# Tuning a minibinder against a DUF192 protein

The target is a DUF192 domain-containing protein from a Patescibacteria bacterium: MKKYLLSFLALSIIGLVGCSPRDVESIDEETLKGSGMDMISLVSPNNKIRKLAVEIADTPNERIQGLMFRKELKENQGMLFVFTQPQVLSFWMKNTLIPLDIIFFDANKEFVSAMTMQPCEADPCPSYKSERATVYALEVGEGFIERNGVARGWKLGN

The starting design is a 65-residue minibinder: QYFDFGEVFRVIFGEKNPELFKFFKDELKGIKTEEEFIDFMKKNFHFVDDEVLEAMKKAMKKMAQ

A model of the two together, with the target as the first chain:
């Protein structure tokens, strides 16, 4: 992706500076400090690294809250759900106001399945299930899977 | 005998997400029993497991003091 250059010519320097290619790969650890988020990586089969700033949901209270009522999620941000036991995970989008992509990884941190999920404000809400036993679920903004080509062979990094 | 299940809910989730509490405030007022609160939690949240139920019991004990 081309980096944003010379906003000087195309516009008053202003609001469009943030319209660069969403600098997902330029996440700064210092910027994350104090934000309540951690840096994680996705690794392609060709060992290309994709970094994300995520909230970790690894306690019961965090997992049941998820991203409910969030009105926005930046392109390079998400939530990583962590479970202690491998299982077929089943997610819903009840009271989740923005569309999300979800990516499931097994205990070896290997890609299992991924899908796009739509907001749901009224029962019944559809379930979105992993195709087999998993321990990690990464929720990111809608379109992340397609934009990055996340598929079989990808891994959750350290 | 009469628990304020809005306070049980607040103790479980803390105050980090005030929109969560605001959204459920009126429904929580209508809850009269522990069984109704468990049903409310399972209806509205995924992954309501034994750890969540234990946090609820702990909150109720604290409020009884």
């Amino acid at each position: 992706m081309k980096k944003y250059l010379l906003s000087f010519l195309a516009l008053s320097i202003i609001g469009l500076v943030g319209c660069s290619p969403r600098d997902v790969e330029s996440i700064d650890e210092e910027t994350l400090k104090g934000s309540g988020m951690d840096m994680i990586s996705l690794v392609s089969p060709n060992n290309k690294i994709r970094k994300l700033a995520v909230e970790i949901a690894d306690t019961p209270n965090e997992r049941i809250q998820g991203l409910m009522f969030r009105k926005e999620l930046k392109e390079n941000q998400g939530m990583l759900f962590v479970f202690t036991q491998p299982q077929v995970l089943s997610f819903w989008m009840k009271n989740t106001l923005i569309p999300l992509d979800i990516i499931f990884f097994d205990a070896n941190k290997e890609f299992v399945s991924a899908m796009t999920m739509q907001p749901c404000e009224a029962d019944p809400c559809p379930s979105y299930k992993s195709e087999r036993a998993t321990v990690y679920a990464l929720e990111v903004g809608e379109g992340f899977i397609e934009r990055n080509g996340v598929a079989r062979g990808w891994k959750l990094g350290n | 005998q009469y628990f304020d299940f809005g306070e049980v809910f607040r103790v479980i989730f803390g105050e980090k997400n005030p929109e969560l509490f605001k959204f459920f405030k009126d429904e929580l007022k209508g809850i009269k029993t522990e069984e109704e609160f468990i049903d409310f939690m399972k209806k509205n949240f995924h992954f309501v497991d034994d750890e969540v139920l234990e946090a609820m019991k702990k909150a109720m004990k604290k409020m009884a003091q």

The site on the target combines a helix carrying Pro60, Asn61, Arg63, Ile64 and Gln65 with loops presenting Met68, Phe69, Phe83, Phe91, Trp92 and Lys94. Nearby strands contribute Phe81 and Glu139. At the start, the binder meets this mix of greasy and polar groups through its helices and the loop between helices 3 and 4.

All structures and binding effects here are computed, and none is measured. Each candidate is built on the current lead, the best design so far, and compared with it.

## 1. Position 47

Which direction does the predicted affinity move with the binder mutation Phe47 to Tyr? Downward.

In the starting design, this loop residue rests against the target's Arg63, Phe83 and Phe91. Tyrosine adds a hydroxyl, which may be hard to accommodate beside those rings. The candidate has no reliable modelled placement, so that remains an inference. Phe47 stays.

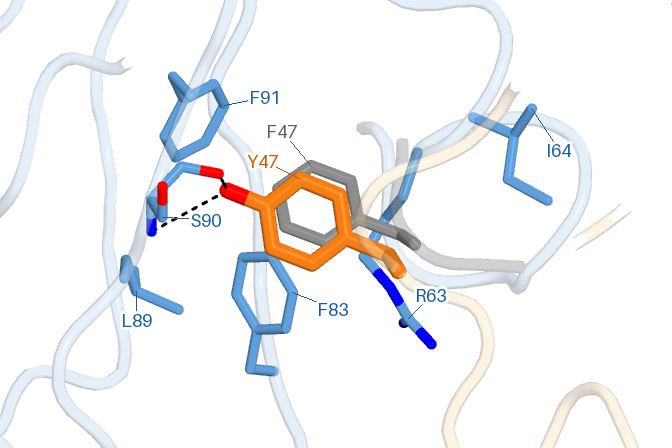
Phe47 to Tyr, with the old side chain in gray, the new one in orange and target residues, including Arg63, Phe83 and Phe91, in blue. Throughout, dashed lines are the polar contacts of just the one model drawn; the text goes by what most predictions agree on, which may be fewer bonds.

## 2. Positions 17, 51 and 52

Weaker or stronger in prediction: the binder with Asn17 to Asp, Glu51 to Ile and Val52 to Leu? Weaker.

On binder helix 4, Glu51 forms a salt bridge with the target's Arg63, and Val52 touches target Pro60 and Ile64. The binder's loop residue Asn17 only grazes the site. Isoleucine cannot keep the salt bridge, a plausible cost, but the new contacts are uncertain and the mutations cannot be separated. None is kept.

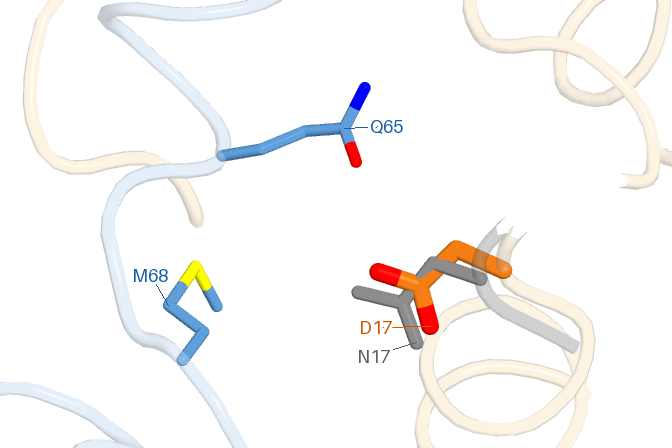
Asn17 to Asp near target Gln65 and Met68, with the candidate overlaid on the earlier design's pose.

## 3. Positions 45 and 47

Is the variant with Phe45 to Met and Phe47 to Ser predicted to be a stronger binder? No, a weaker one.

Both rings leave the binder's loop: Phe45 from against target Ile64 and Met68, and Phe47 from the patch around target Phe83 and Phe91. No dependable complex emerges. Small, polar serine seems a poor partner for aromatic rings, though this pair alone cannot assign blame. The starting design remains the current lead.

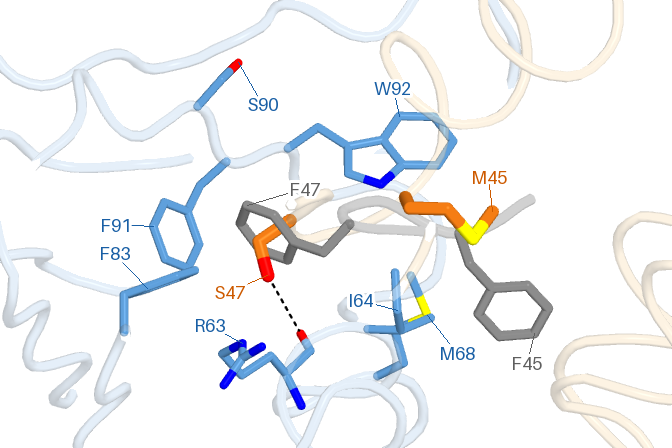
Phe45 to Met and Phe47 to Ser beside target Ile64, Met68, Phe83 and Phe91.

## 4. Positions 13, 19 and 49

Which way does the computed affinity move with Phe13 to His, Glu19 to Tyr and Asp49 to Gln? Downward.

Phe13, on binder helix 1, covers target Ile64 and Gln65. Glu19 on helix 2 lies against target Phe69, while the binder's Asp49 skims target Arg63 from the loop. A more polar histidine may cover Ile64 less well, but the candidate cannot be positioned with enough certainty to tell. All three mutations are dropped.

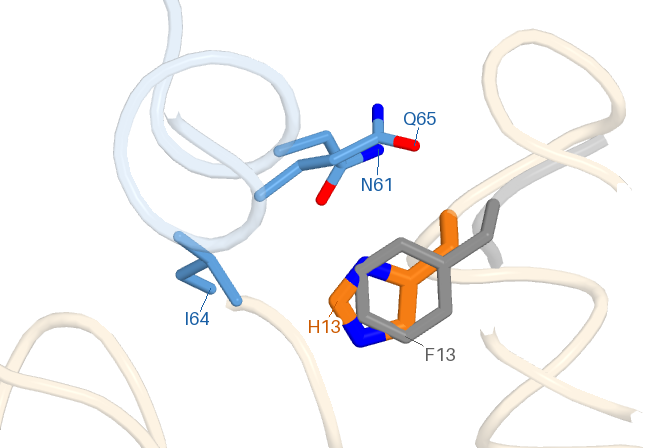
Phe13 to His beside target Asn61, Ile64 and Gln65.

## 5. Positions 12, 17 and 41

Weaker or stronger, as modelled: the binder with Ile12 to Ala, Asn17 to Gly and Met41 to Asp? Weaker.

Ile12 on binder helix 1 hydrogen-bonds to target Asn61 through its backbone, which alanine could also do. The other two residues hardly reach the target, so the old contacts explain little, and the new ones are unresolved. Putting a charge in place of greasy Met41 on helix 3 might disturb the binder's own fold. Nothing carries forward.

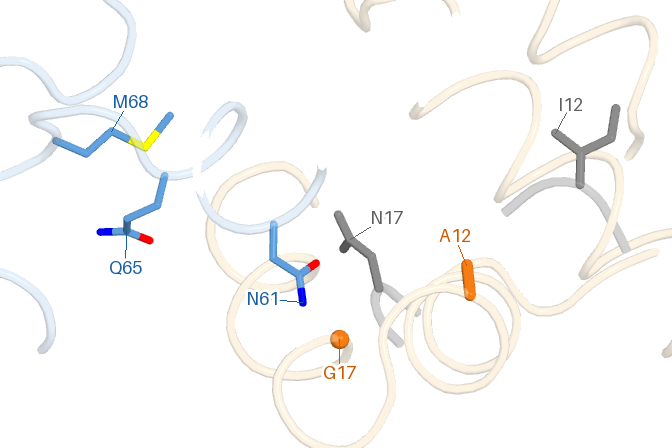
Ile12 to Ala and Asn17 to Gly near target Asn61, Gln65 and Met68.

## 6. Position 45

Is the Phe45 to Ser variant expected to bind more strongly? No, more weakly.

Serine is probably too short and polar to replace the ring lying on the target's hydrophobic Ile64 and Met68, though there is no trustworthy bound structure to check. The mutation is discarded.

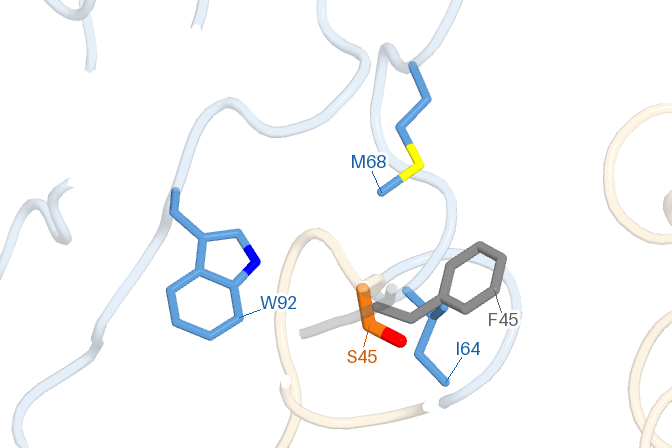
Phe45 to Ser beside target Ile64, Met68 and Trp92.

## 7. Position 46

Where does the predicted affinity go with His46 to Tyr? Downward.

From the binder's loop, His46 hydrogen-bonds to the backbone of target Ser90 and nestles against target Phe91 and Trp92. Tyrosine is longer and places its polar group differently, so it may fail to combine those roles. Its placement is uncertain, and His46 stays.

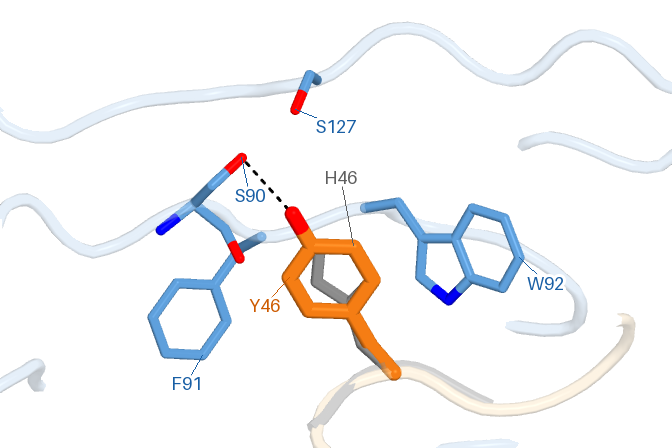
His46 to Tyr beside target Ser90, Phe91 and Trp92.

## 8. Position 45

Weaker or stronger in prediction: the binder with Phe45 to Met alone? Much stronger.

Met45 keeps the contact with target Ile64 and gives up the one with Met68. The binder's Phe13 and Lys16 now meet target Asn61, and its Asn17 bonds to that residue's backbone, while hydrogen bonds to target Ser90 and Lys94 disappear. A flexible side chain that, unlike serine, remains hydrophobic may let the interface settle differently.

This becomes the current lead. It also points to Ser47 as the likely problem in candidate 3.

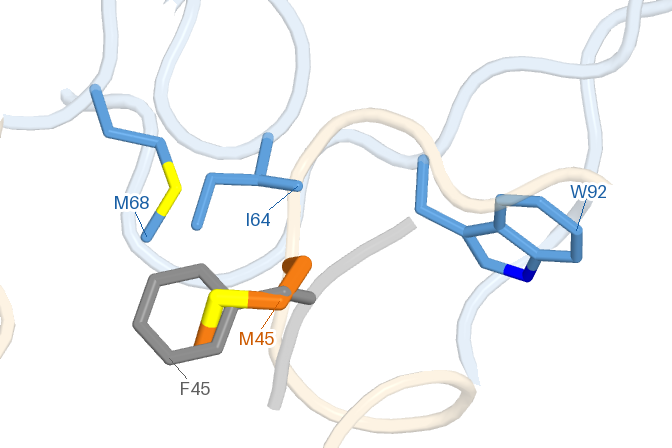
Phe45 to Met beside target Ile64, Met68 and Trp92.

## 9. Positions 47 and 55

Is the variant with Phe47 to Val and Ala55 to Met a stronger binder by computation? Yes, stronger.

Val47 still touches target Arg63, Phe83 and Phe91, and trades Leu89 and Ser90 for Phe81. Set beside tyrosine and serine, this suggests that the patch prefers a fully nonpolar partner, with or without a ring. On binder helix 4, Met55 reaches target Pro60, where alanine had no lasting contact. Either mutation could drive the gain, and both join the current lead.

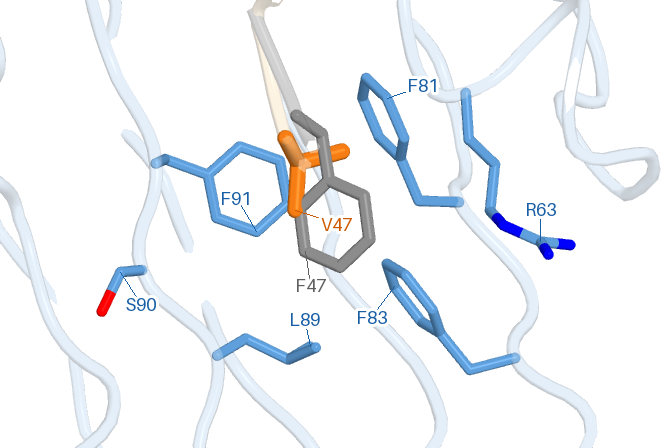
Phe47 to Val among target Arg63, Phe81, Phe83 and Phe91.

## 10. Positions 19, 20 and 23

Which direction does the modelled affinity move with Glu19 to Lys, Leu20 to Val and Phe23 to Leu? Nowhere much; it stays about level.

All three sit on binder helix 2 and keep touching target Phe69. Lys19 loses glutamate's hydrogen bond to target Gln65, the shorter Val20 lets go of target Ile64 and Met68, and Leu23 still reaches target Asn95. The remaining packing may be enough here. The current lead is unchanged.

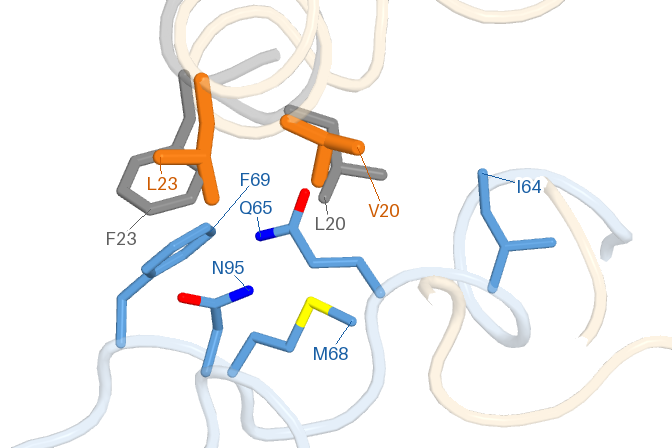
Leu20 to Val and Phe23 to Leu facing target Gln65, Met68, Phe69 and Asn95.

## 11. Position 43

Weaker or stronger, as predicted: the binder with Lys43 to Tyr? Neither.

At this position on binder helix 3, both residues lean on target Trp92 and hydrogen-bond to it through their own backbone. That bond needs no particular side chain, which may explain the tolerance. Lys43 stays.

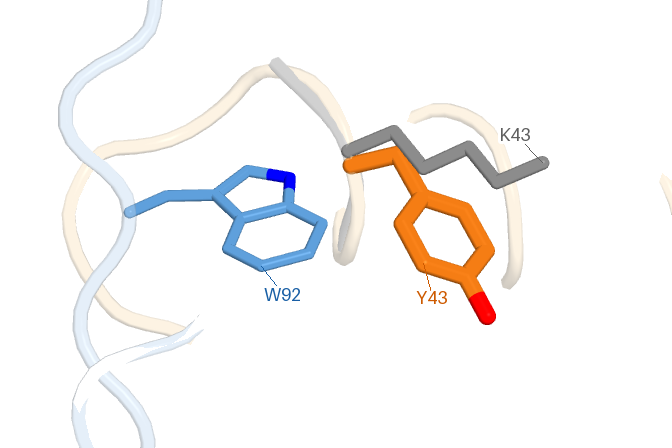
Lys43 to Tyr beside target Trp92.

## 12. Positions 23, 52 and 56

Is the variant with Phe23 to Ala, Val52 to Ala and Met56 to Phe predicted to bind more strongly? Yes, it is.

Ala23 keeps target Phe69 but loses Asn95. On binder helix 4, Ala52 keeps target Ile64 but loses Pro60, while Phe56 gains a contact with Ile64 that methionine lacked. Elsewhere, the binder's Phe24 meets target Lys94, its Glu27 forms a salt bridge with that lysine, and the backbone bond to target Trp92 passes from binder Lys43 to Lys42.

Trimming two side chains while enlarging another may let the helices seat better, though no single mutation can take the credit. All three enter the current lead.

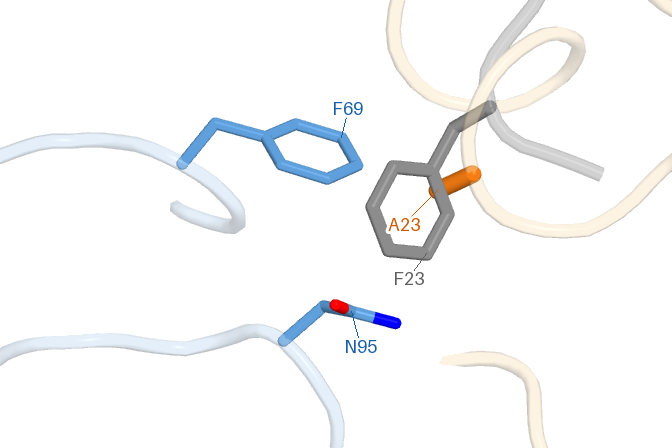
Phe23 to Ala near target Phe69 and Asn95.

## 13. Position 53

Which way does the computed affinity move with Leu53 to Val? Sharply downward.

Neither side chain, on binder helix 4, makes steady contact with the target. Yet the binder's Lys16 loses its packing on target Asn61, and its Asn17 loses hydrogen bonds there, even as other contacts appear. The effect looks indirect: valine is shorter and less suited to helices, and may alter the binder's internal packing. Leu53 stays.

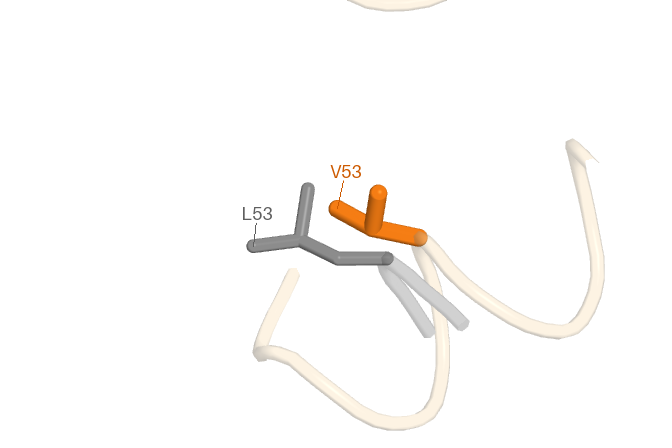
Leu53 to Val, with no target residue near enough to be drawn.

## 14. Positions 20 and 50

Weaker or stronger in prediction: the binder with Leu20 to Val and Asp50 to Asn? Much weaker.

Leu20 spans target Gln65, Met68 and Phe69, whereas valine reaches only Gln65. On binder helix 4, Asn50 loses the backbone hydrogen bond that Asp50 makes to target Gln87. The binder's Glu27 also ends up near the target's Asp123, where like charges may repel. Any of these could contribute, and neither mutation is kept.

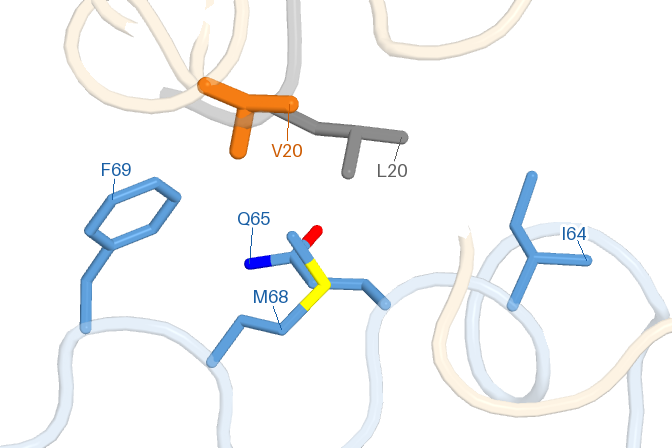
Leu20 to Val facing target Ile64, Gln65, Met68 and Phe69.

## 15. Positions 19, 22 and 50

Is the variant with Glu19 to Gln, Lys22 to Glu and Asp50 to Asn expected to be a stronger binder? No, a weaker one.

Gln19 still touches target Phe69, Asn50 hydrogen-bonds to target Gln87, and position 22 on binder helix 2 stays off the interface. These local contacts do not explain the drop. Losses farther away may matter, including the bonds from binder Ile12 to target Asn61 and from binder Asn17 to target Gln65. The current lead holds.

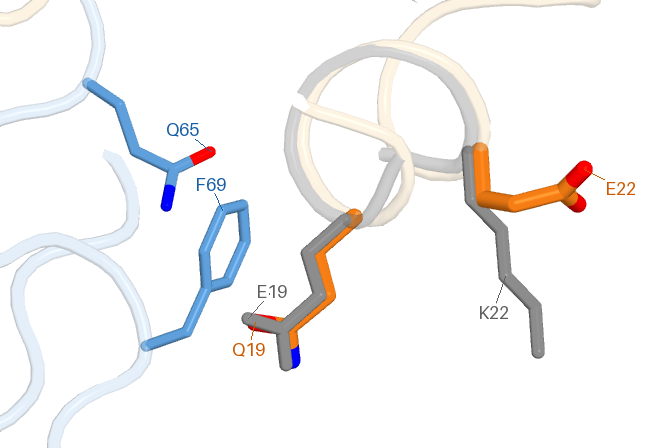
Glu19 to Gln and Lys22 to Glu, shown with target Gln65 and Phe69.

## 16. Position 44

Where does the predicted affinity go with Asn44 to His? A long way down.

Asn44 on binder helix 3 hydrogen-bonds to target Lys94. Histidine loses that bond and only brushes target Met68 and Asp123, perhaps because its ring cannot match the compact amide's geometry. The binder's Val47 also parts from target Phe81, and new contacts between binder Val48 and target Ser90 apparently do not compensate. Asn44 stays.

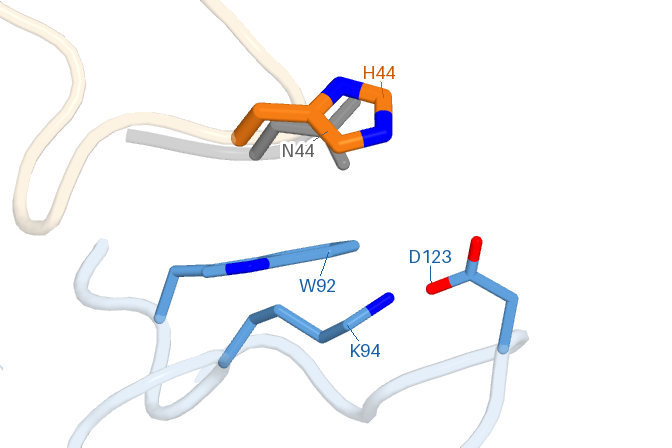
Asn44 to His near target Trp92, Lys94 and Asp123.

## 17. Positions 19 and 20

Weaker or stronger, as modelled: the binder with Glu19 to Gln and Leu20 to Val? Much weaker.

Gln19 keeps target Phe69, but Val20 loses target Met68, and the binder's Lys16 and Asn17 lose contacts with target Asn61. Neither mutation is kept.

Val20 also features in the steep drop of candidate 14, yet is tolerated in candidate 10. Leucine's reach may matter more once neighboring position 23 is an alanine, although valine is never tested alone.

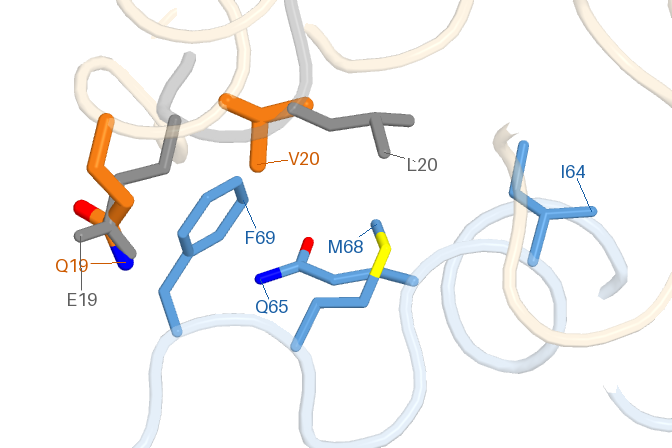
Glu19 to Gln and Leu20 to Val facing target Ile64, Gln65, Met68 and Phe69.

## What this target wants

The best design overall is candidate 12: QYFDFGEVFRVIFGEKNPELFKAFKDELKGIKTEEEFIDFMKKNMHVVDDEALEMFKKAMKKMAQ

It carries Phe23 to Ala, Phe45 to Met, Phe47 to Val, Val52 to Ala, Ala55 to Met and Met56 to Phe. It is predicted to bind far better than the start, with a confidently modelled interface.

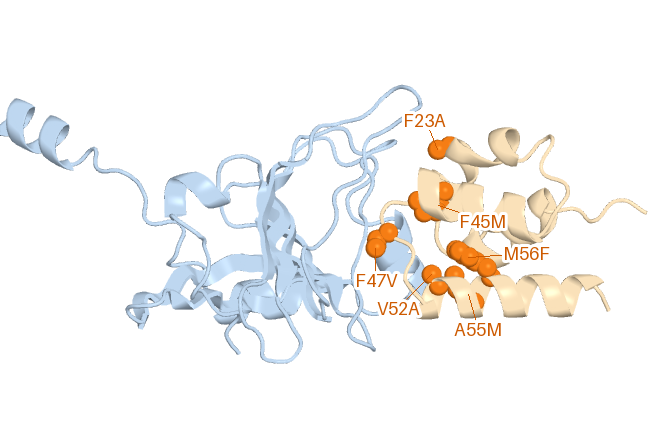
The whole final complex, with the target in pale blue, the binder in pale orange and side chains that differ from the start as orange spheres.

The predictions favor hydrophobic cover for the target's Ile64 and Pro60, supplied by binder Phe13, Met45, Ala52, Met55 and Phe56. Flexible Met45 has the clearest support, since its gain appears in isolation. They also favor a nonpolar residue at binder position 47 against target Phe81, Phe83 and Phe91, and probably leucine at position 20 to reach target Met68 and Phe69.

Around that packing, the favored design places specific polar partners. Binder Asn17 bonds to target Asn61 and Gln65, while binder His46 bonds to target Glu139 and the backbones of Ile64 and Trp92. The target's Lys94 is met by binder Glu27 and Asn44, and its Arg63 by the acidic binder residues Asp49 and Glu51.

Within the binder, the predictions argue against serine at 45, hydroxyl-bearing side chains at 47, tyrosine in place of His46 and histidine in place of Asn44. They also disfavor shortening Leu53 to valine, a reminder that a residue can support an interface without touching the target.